# Shaping a nanobody against a PC4 domain protein

The target is a bacterial transcriptional coactivator p15 (PC4) C-terminal domain-containing protein: MSDTKKPAAKVTLYPVTAAIWRNQNPSGVFYSVTFERSFKDDAGKWQSASTFNANDLLLLAKVADQAHSEIFKLRAKDRQADQTDEDAA

The starting binder is a nanobody: EVQLQASGGGLVQAGGSLRLSCAASGRTDSIYYTAWFRQAPGKEREFVTAINTRGGSTSYTDSVKGRFTISRDNAKNTVYLEMNSLKPEDTAVYYCATTNNVILGPLFPEELFDYWGQGTQVTVSS

The two are predicted to dock like this:
């Protein structure tokens, strides 16, 4: 299935990346995060994995911490946009 | 999308100076990092330097520390690379690139950069 959605933001501490996704359900907007580790396969092509080695765990923790902060920034932007829309209505 | 125009390259004698410019247009409010990479003939493209659009923090590869300075002018959406004390090994095509990825730590793999300029040739003669 083709990818028609892209992340609202990304955080990377190489080789660990968090992708932040903006979602909407009947309750409103919420943000979710996917984590992956980048590596090159034997053919030299970039791949991703959802498993992490011991050496990656503190990198993952730092990335998750920053992703949390980025989500709060995104929520703040959403509140400003909602205030503007309500004022126009 | 972001469009990048790199300029300022040329031929200079060893010990000389050049200033490269990377002018950004389009959706520039999403840029988090701007970086310079370079590729010498027959070599892989390598990271040179980067600047963070939020706090202006900078990073440099070891071989250019003390000689190169990256800076930005937010009003012009332009990043500059001031190159001093140039050496023949600095000869390369210099590319600017941008990403909206929040990059932590010291590594700037080129795979993280979404938009690339065409490059500008820097040639340092001995």
């Amino acid at each position: 299935m083709s990818d028609t959605k892209k992340p609202a933001a990304k955080v990377t501490l190489y080789p660990v990346t968090a992708a932040i996704w903006r979602n909407q359900n009947p309750s409103g907007v919420f943000y979710s995060v996917t984590f992956e580790r980048s590596f090159k396969d034997d053919a030299g092509k970039w791949q991703s994995a959802s498993t992490f080695n011991a050496n990656d765990l503190l990198l993952l923790a730092k990335v998750a911490d920053q992703a949390h902060s980025e989500i709060f920034k995104l929520r703040a932007k959403d509140r400003q946009a909602d205030q503007t829309d309500e004022d126009a209505a | 999308e972001v469009q990048l125009q790199a300029s300022g390259g040329g031929l200079v004698q060893a010990g000389g100076s050049l200033r490269l410019s990377c002018a950004a247009s389009g959706r520039t409010d999403s840029i988090y990092y701007t970086a310079w990479f370079r590729q010498a003939p027959g070599k892989e493209r390598e990271f040179v330097t980067a600047i963070n659009t939020r706090g202006g923090s900078t990073s440099y590869t070891d071989s250019v520390k003390g000689r190169f300075t990256i800076s930005r002018d937010n009003a012009k959406n332009t990043v500059y690379l001031e190159m001093n004390s140039l050496k023949p090994e600095d000869t390369a095509v210099y590319y600017c690139a941008t990403t909206n990825n929040v990059i932590l730590g010291p590594l700037f793999p080129e795979e993280l950069f979404d938009y690339w300029g065409q490059g500008t040739q820097v040639t340092v003669s001995s």

Numbering runs sequentially along each chain, without an antibody scheme. The binder's CDR3 lies along the target strand containing Lys10, Val11 and Thr12, with backbone hydrogen bonds from binder Val102 and Leu104. On one side is a target helix bearing Val63, Gln66 and Glu70; on the other are the target's Tyr14 and Trp46.

All structures and binding changes here are computed, and none is confirmed by measurement. Each variant is built on the current lead, the best design so far, and compared with it.

## Along the target strand

Q: What happens to binding if we go with N101D+P109D?

A: It is predicted to weaken. Binder Asn101 hydrogen-bonds to target Thr12, and binder Pro109 rests against target Tyr14. The variant has no reliable placement, perhaps because carboxylates are costly to shield from water at such close contacts.

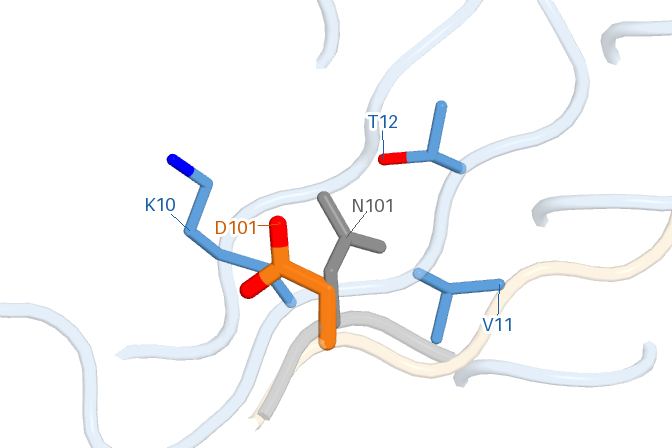
N101D beside target Lys10, Val11 and Thr12, with the old side chain gray, the new one orange and target residues blue. Only one of the repeated predictions is pictured each time, with dashes for its possible hydrogen bonds; the text goes by what most predictions agree on, which may be fewer bonds.

Q: Does N101S+I103F make this binder stickier?

A: Yes, in the prediction. The smaller Ser101 keeps a hydrogen bond to target Thr12, while Phe103 lies against that threonine, which isoleucine only grazed. Binder Tyr32 and Asn100 also gain contacts. The ring plausibly adds buried surface, though neither mutation is tested alone. This becomes the current lead.

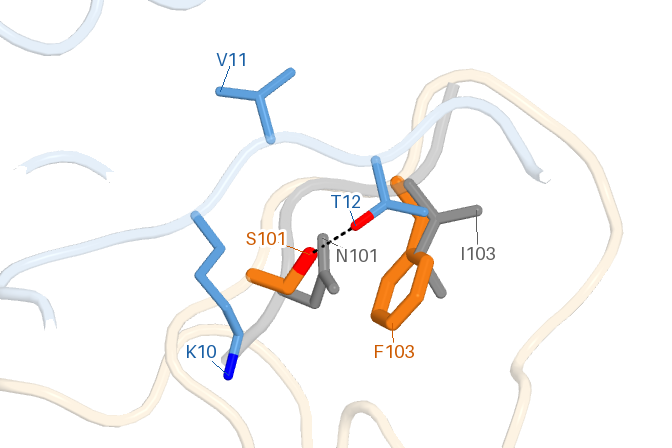
N101S+I103F with target Lys10, Val11 and Thr12.

Q: How would we characterise S101D+G105F?

A: Predicted binding is severely impaired, and the pose becomes uncertain. Aspartate replaces the hydroxyl bonded to target Thr12, while a ring replaces a glycine skimming target Thr12 and Leu13. With aspartate at 101 in a second setback, suspicion falls on the charge.

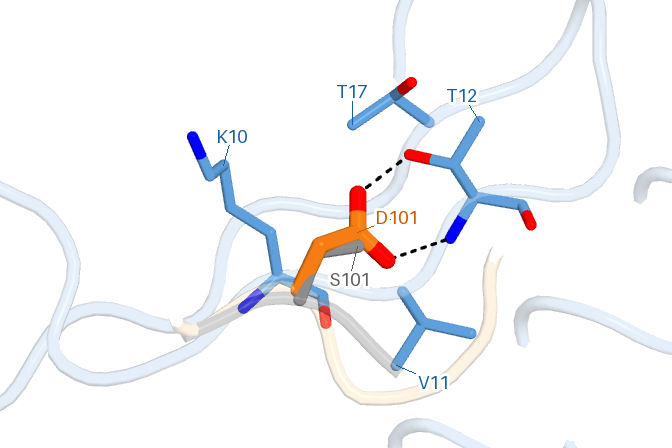
S101D near target Lys10, Thr12 and Thr17.

## CDR1 and the flanks of the strand

Q: If we can only afford improvements, does Y32I+D114R qualify?

A: No, computed binding drops sharply, with no dependable pose. In CDR1, Tyr32 touches target Ala9; in CDR3, Asp114 forms a salt bridge with target Lys10. Arginine would turn that attraction into repulsion, a likely contributor.

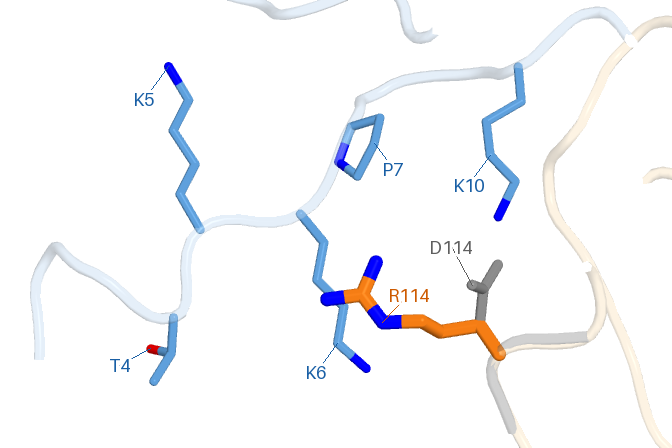
D114R, laid onto the current lead's pose, near target Lys6 and Lys10.

Q: Does Y32K+S101T damage binding?

A: It doesn't; predicted binding is about the same. Lys32 trades contact with target Ala9 for a salt bridge to target Glu70. Thr101 touches target Lys10, Val11 and Thr12 but loses serine's hydrogen bond. Gains and losses may cancel, and the current lead stays.

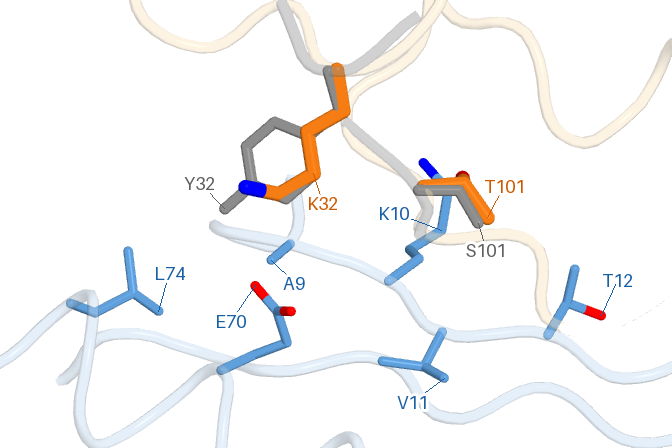
S101T+Y32K with target Ala9, Lys10, Thr12 and Glu70.

Q: What happens with S101L+F103Y?

A: Modelled binding gets much weaker, and no clear pose emerges. Both binder positions sit against target Thr12. Leucine brings bulk without serine's hydroxyl, while tyrosine adds a hydroxyl to the ring. Either could disturb a close fit.

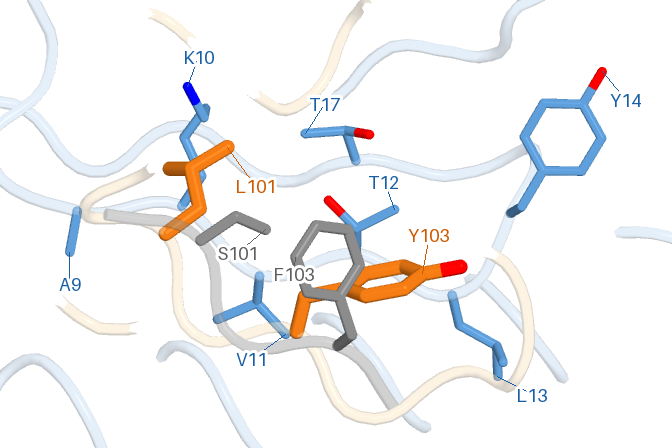
S101L+F103Y, overlaid on the current lead's pose, around target Lys10 and Thr12.

Q: Is the binder stickier with Y32K+L104R+L112Y+Y115L?

A: No, it is predicted to be far less sticky, with no settled placement. Binder Leu104 nestles among target Val11, Leu13 and Val63, a greasy patch that probably resists arginine's charge. The other mutations change the binder where it meets target Ala9, Thr12 and Lys6, so blame cannot be isolated.

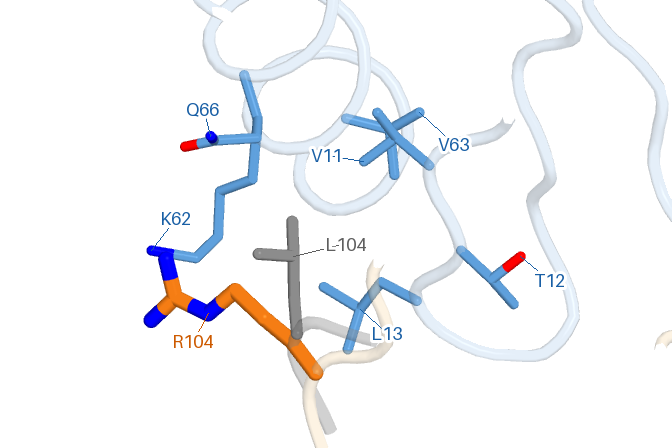
L104R, placed in the current lead's pose, among target Val11, Leu13, Val63 and Gln66.

Q: How does D29S+Y32K+T34M+G105K fare?

A: Predicted binding is impaired. Ser29 gives up aspartate's salt bridge to target Lys77. Lys32 pairs with target Glu70 but also approaches Lys77, so the charge balance probably worsens. Binder Lys105 gains contact with target Leu13, while position 34 makes no lasting contact before or after.

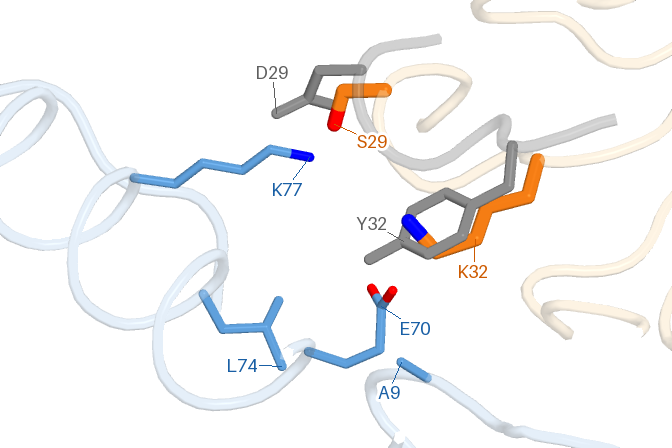
Y32K+D29S with target Ala9, Glu70 and Lys77.

## The helix and the aromatic patch

Q: Does V102M+P109I+E111K+L112Y qualify as an improvement?

A: It does; predicted binding goes up. Met102 preserves the backbone hydrogen bonds and extends along the target helix, touching Gln66 as well as Glu70. Ile109 spans target Tyr14 and Trp46, where proline met only Tyr14.

Binder Glu111 merely brushed target Trp46; lysine lies against it, forms a salt bridge with target Glu36 and hydrogen-bonds to target Ser48. Binder Tyr112 keeps leucine's contact with target Thr12, adds Tyr14 and hydrogen-bonds to target Ser38. This broader footprint plausibly outweighs contacts lost around target Ala8 and Ala9. All four mutations enter the current lead, with credit shared.

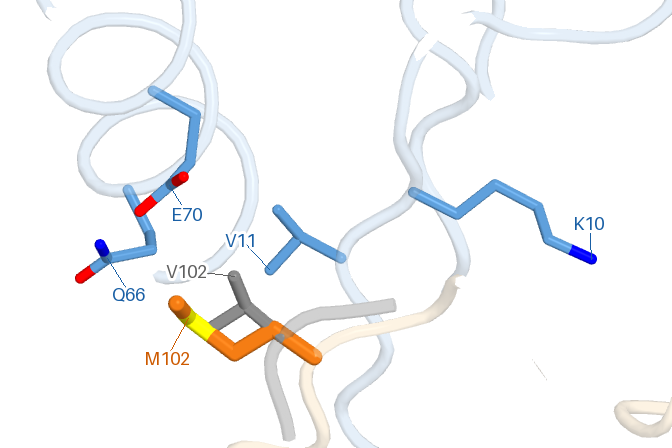
V102M with target Lys10, Val11, Gln66 and Glu70.

Q: Does binding suffer with L104M+I109P?

A: It does, heavily, in the prediction. Yet Met104 keeps leucine's contacts and adds target Lys62, and Pro109 still meets target Tyr14 and Trp46. Binder Tyr112 loses its close fit against target Ser38, but the contacts hardly explain so large a drop.

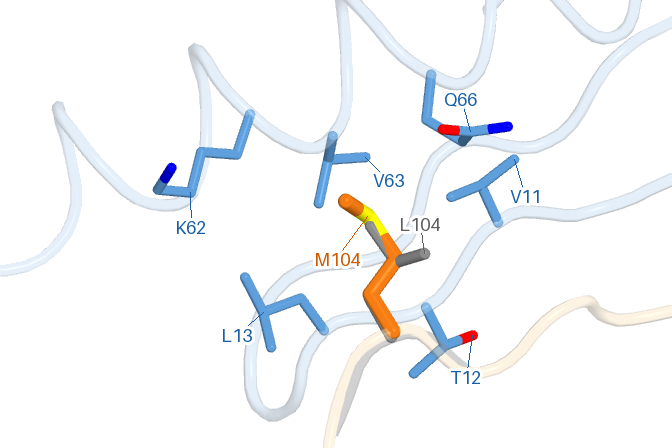
L104M among target Val11, Leu13, Lys62, Val63 and Gln66.

Q: What if we go with S101R+L104R+E110Y+Y112K?

A: Computed binding becomes much weaker, with no trustworthy pose. Positive charges replace the binder's serine at target Thr12, its leucine in the hydrophobic patch and its tyrosine at target Ser38. These probably matter more than binder position 110, which only skims target Trp46.

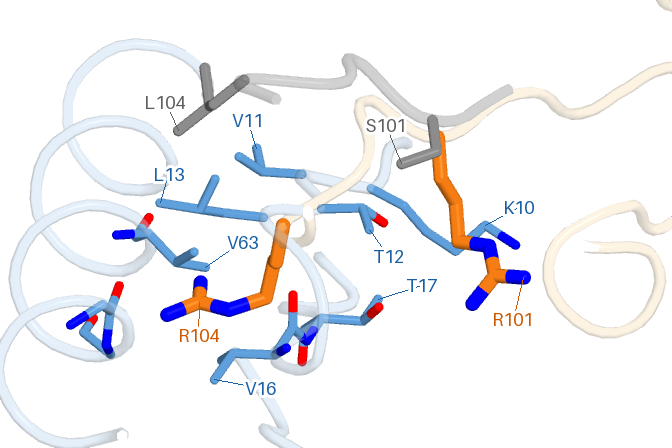
L104R+S101R, superimposed on the current lead's pose, near target Val11, Thr12, Leu13 and Val63.

Q: Does S101D+Y112W make it stickier?

A: No, far less sticky by prediction. Asp101 retains serine's contacts, though its charge may be costly there. Trp112 covers the same target residues as tyrosine but loses the hydrogen bond to target Ser38, and neighbouring Lys111 loses its hold on target Ser38 and Ser48. The larger ring may disrupt this polar network.

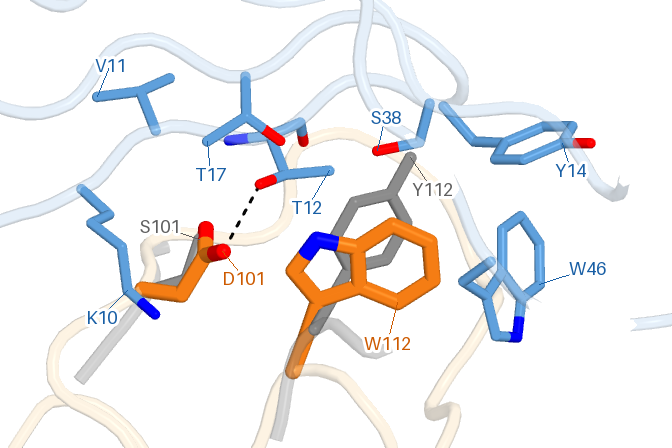
Y112W+S101D with target Lys10, Thr12, Tyr14 and Ser38.

Q: How should we describe T99V+F103S+L107M+I109R?

A: Expected binding is greatly impaired, and the placement is unresolved. Ser103 removes the ring covering target Thr12, and Arg109 replaces a hydrophobic contact with target Tyr14 and Trp46. These seem likelier causes than the milder swaps at binder 99, near target Lys10, and 107, against Tyr14.

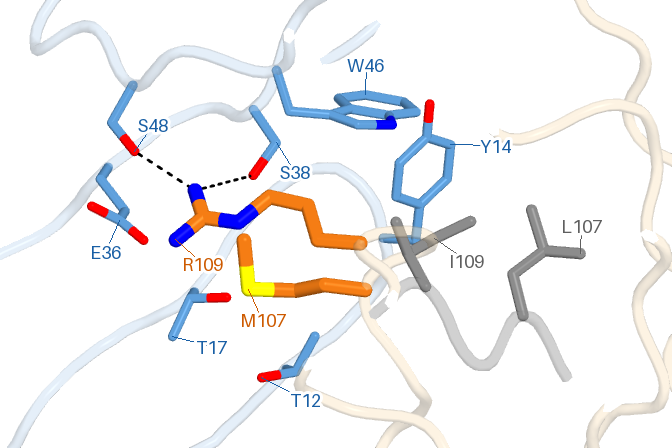
I109R+L107M near target Tyr14 and Trp46.

## Across the CDR3 loop

Q: On a budget for improvements only, does N100Y+G105V+K111S+Y112W make the cut?

A: No, predicted binding falls steeply, leaving no credible pose. Ser111 cannot form lysine's salt bridge to target Glu36, and Trp112 lacks the hydroxyl for target Ser38. Binder Asn100, bonded to the backbone of target Pro7, and Gly105 both become bulkier. Any of these could contribute.

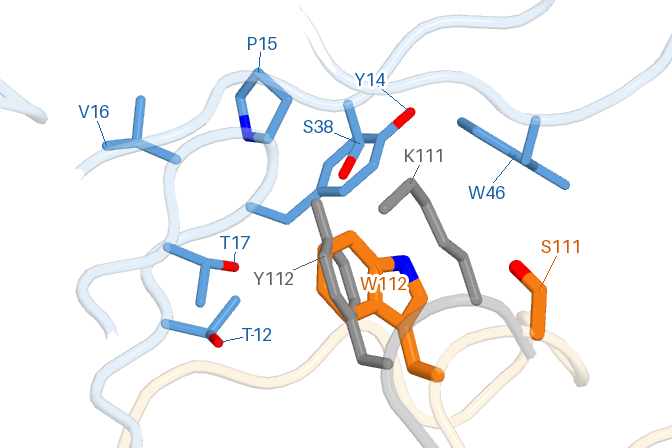
Y112W+K111S, set into the current lead's pose, near target Tyr14, Ser38 and Trp46.

Q: Does G105Y+L107A harm binding?

A: It doesn't; predicted binding improves. Tyr105, like glycine, only grazes target Thr12 and Leu13, and Ala107 gives up most of leucine's contact with target Tyr14. The contacts do not explain the gain, though loop shape might. Both mutations join the current lead.

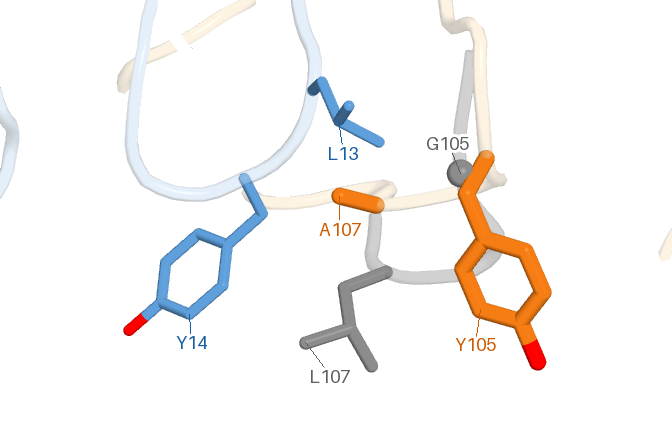
G105Y+L107A beside target Leu13 and Tyr14.

Q: What happens to binding with N100F+Y112H?

A: It is modelled as much weaker, with no well-defined pose. Binder Asn100 now pairs backbone to backbone with target Lys10, an arrangement a bulky ring might disturb. His112 is shorter than tyrosine and may not reach target Ser38.

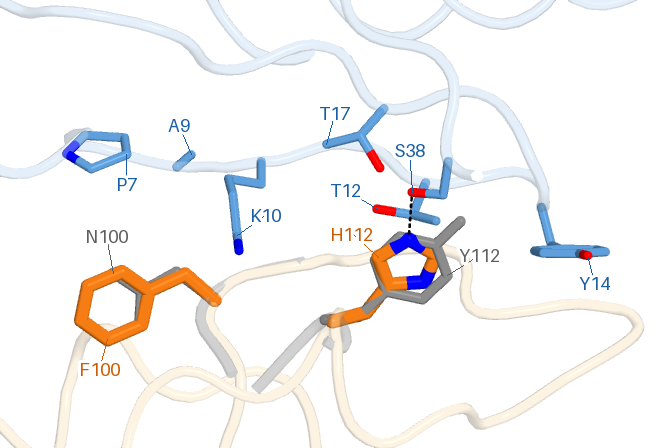
Y112H+N100F with target Pro7, Lys10, Tyr14 and Ser38.

Q: Is Y105I+Y112N any stickier?

A: No, it is predicted to be much less sticky. Ile105 gains contact with target Leu13, and binder Ala107 settles against target Tyr14. But Asn112 only brushes target Lys10 and Thr12, losing tyrosine's contacts with Tyr14 and Ser38. That loss probably dominates.

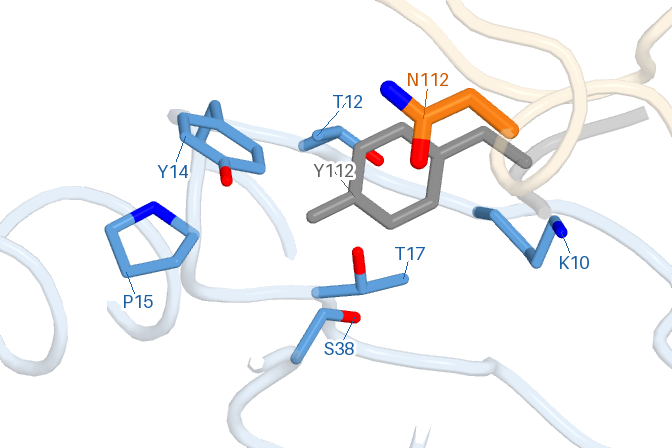
Y112N near target Thr12, Tyr14 and Ser38.

## The whole interface

The best design carries N101S+V102M+I103F+G105Y+L107A+P109I+E111K+L112Y. It is predicted to bind far better than the start, with a confidently modelled interface.

Its sequence is: EVQLQASGGGLVQAGGSLRLSCAASGRTDSIYYTAWFRQAPGKEREFVTAINTRGGSTSYTDSVKGRFTISRDNAKNTVYLEMNSLKPEDTAVYYCATTNSMFLYPAFIEKYFDYWGQGTQVTVSS

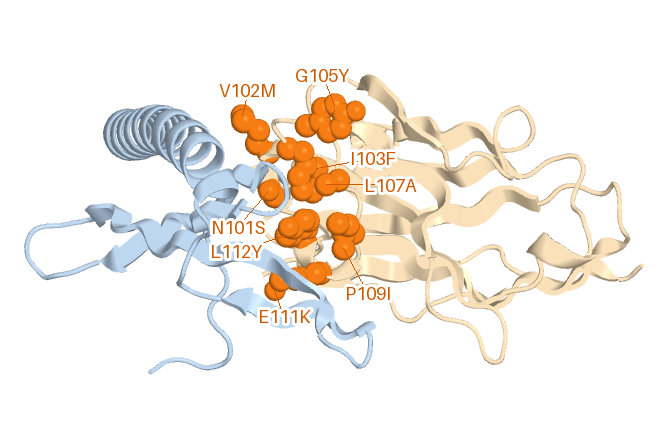
The final complex, with the target pale blue, the binder pale orange and side chains that differ from the start as orange spheres.

The predictions favor a CDR3 that pairs with the target's Lys10 and Thr12 through the backbone at binder positions 100, 102 and 104. Along this stretch they favor a small, neutral, polar residue at 101, methionine at 102 against the helix, phenylalanine at 103 over target Thr12, and leucine at 104 among target Val11, Leu13 and Val63.

Further along, they favor hydrophobic Ile109 across target Tyr14 and Trp46, Lys111 paired with target Glu36, and Tyr112 offering a ring to target Tyr14 and a hydroxyl to target Ser38. Binder Asp114 complements target Lys10, and binder Tyr32 hydrogen-bonds to target Glu70. Tyr105 and Ala107 are favored together, for unclear reasons.

The predictions disfavor charge or bulk at 101, large rings at 100, arginine at 104 or 114, charge at 109, and replacing Tyr112 once it is in place. Every variant combines mutations, so these preferences remain inferences, best supported where they recur, as at 101 and 112.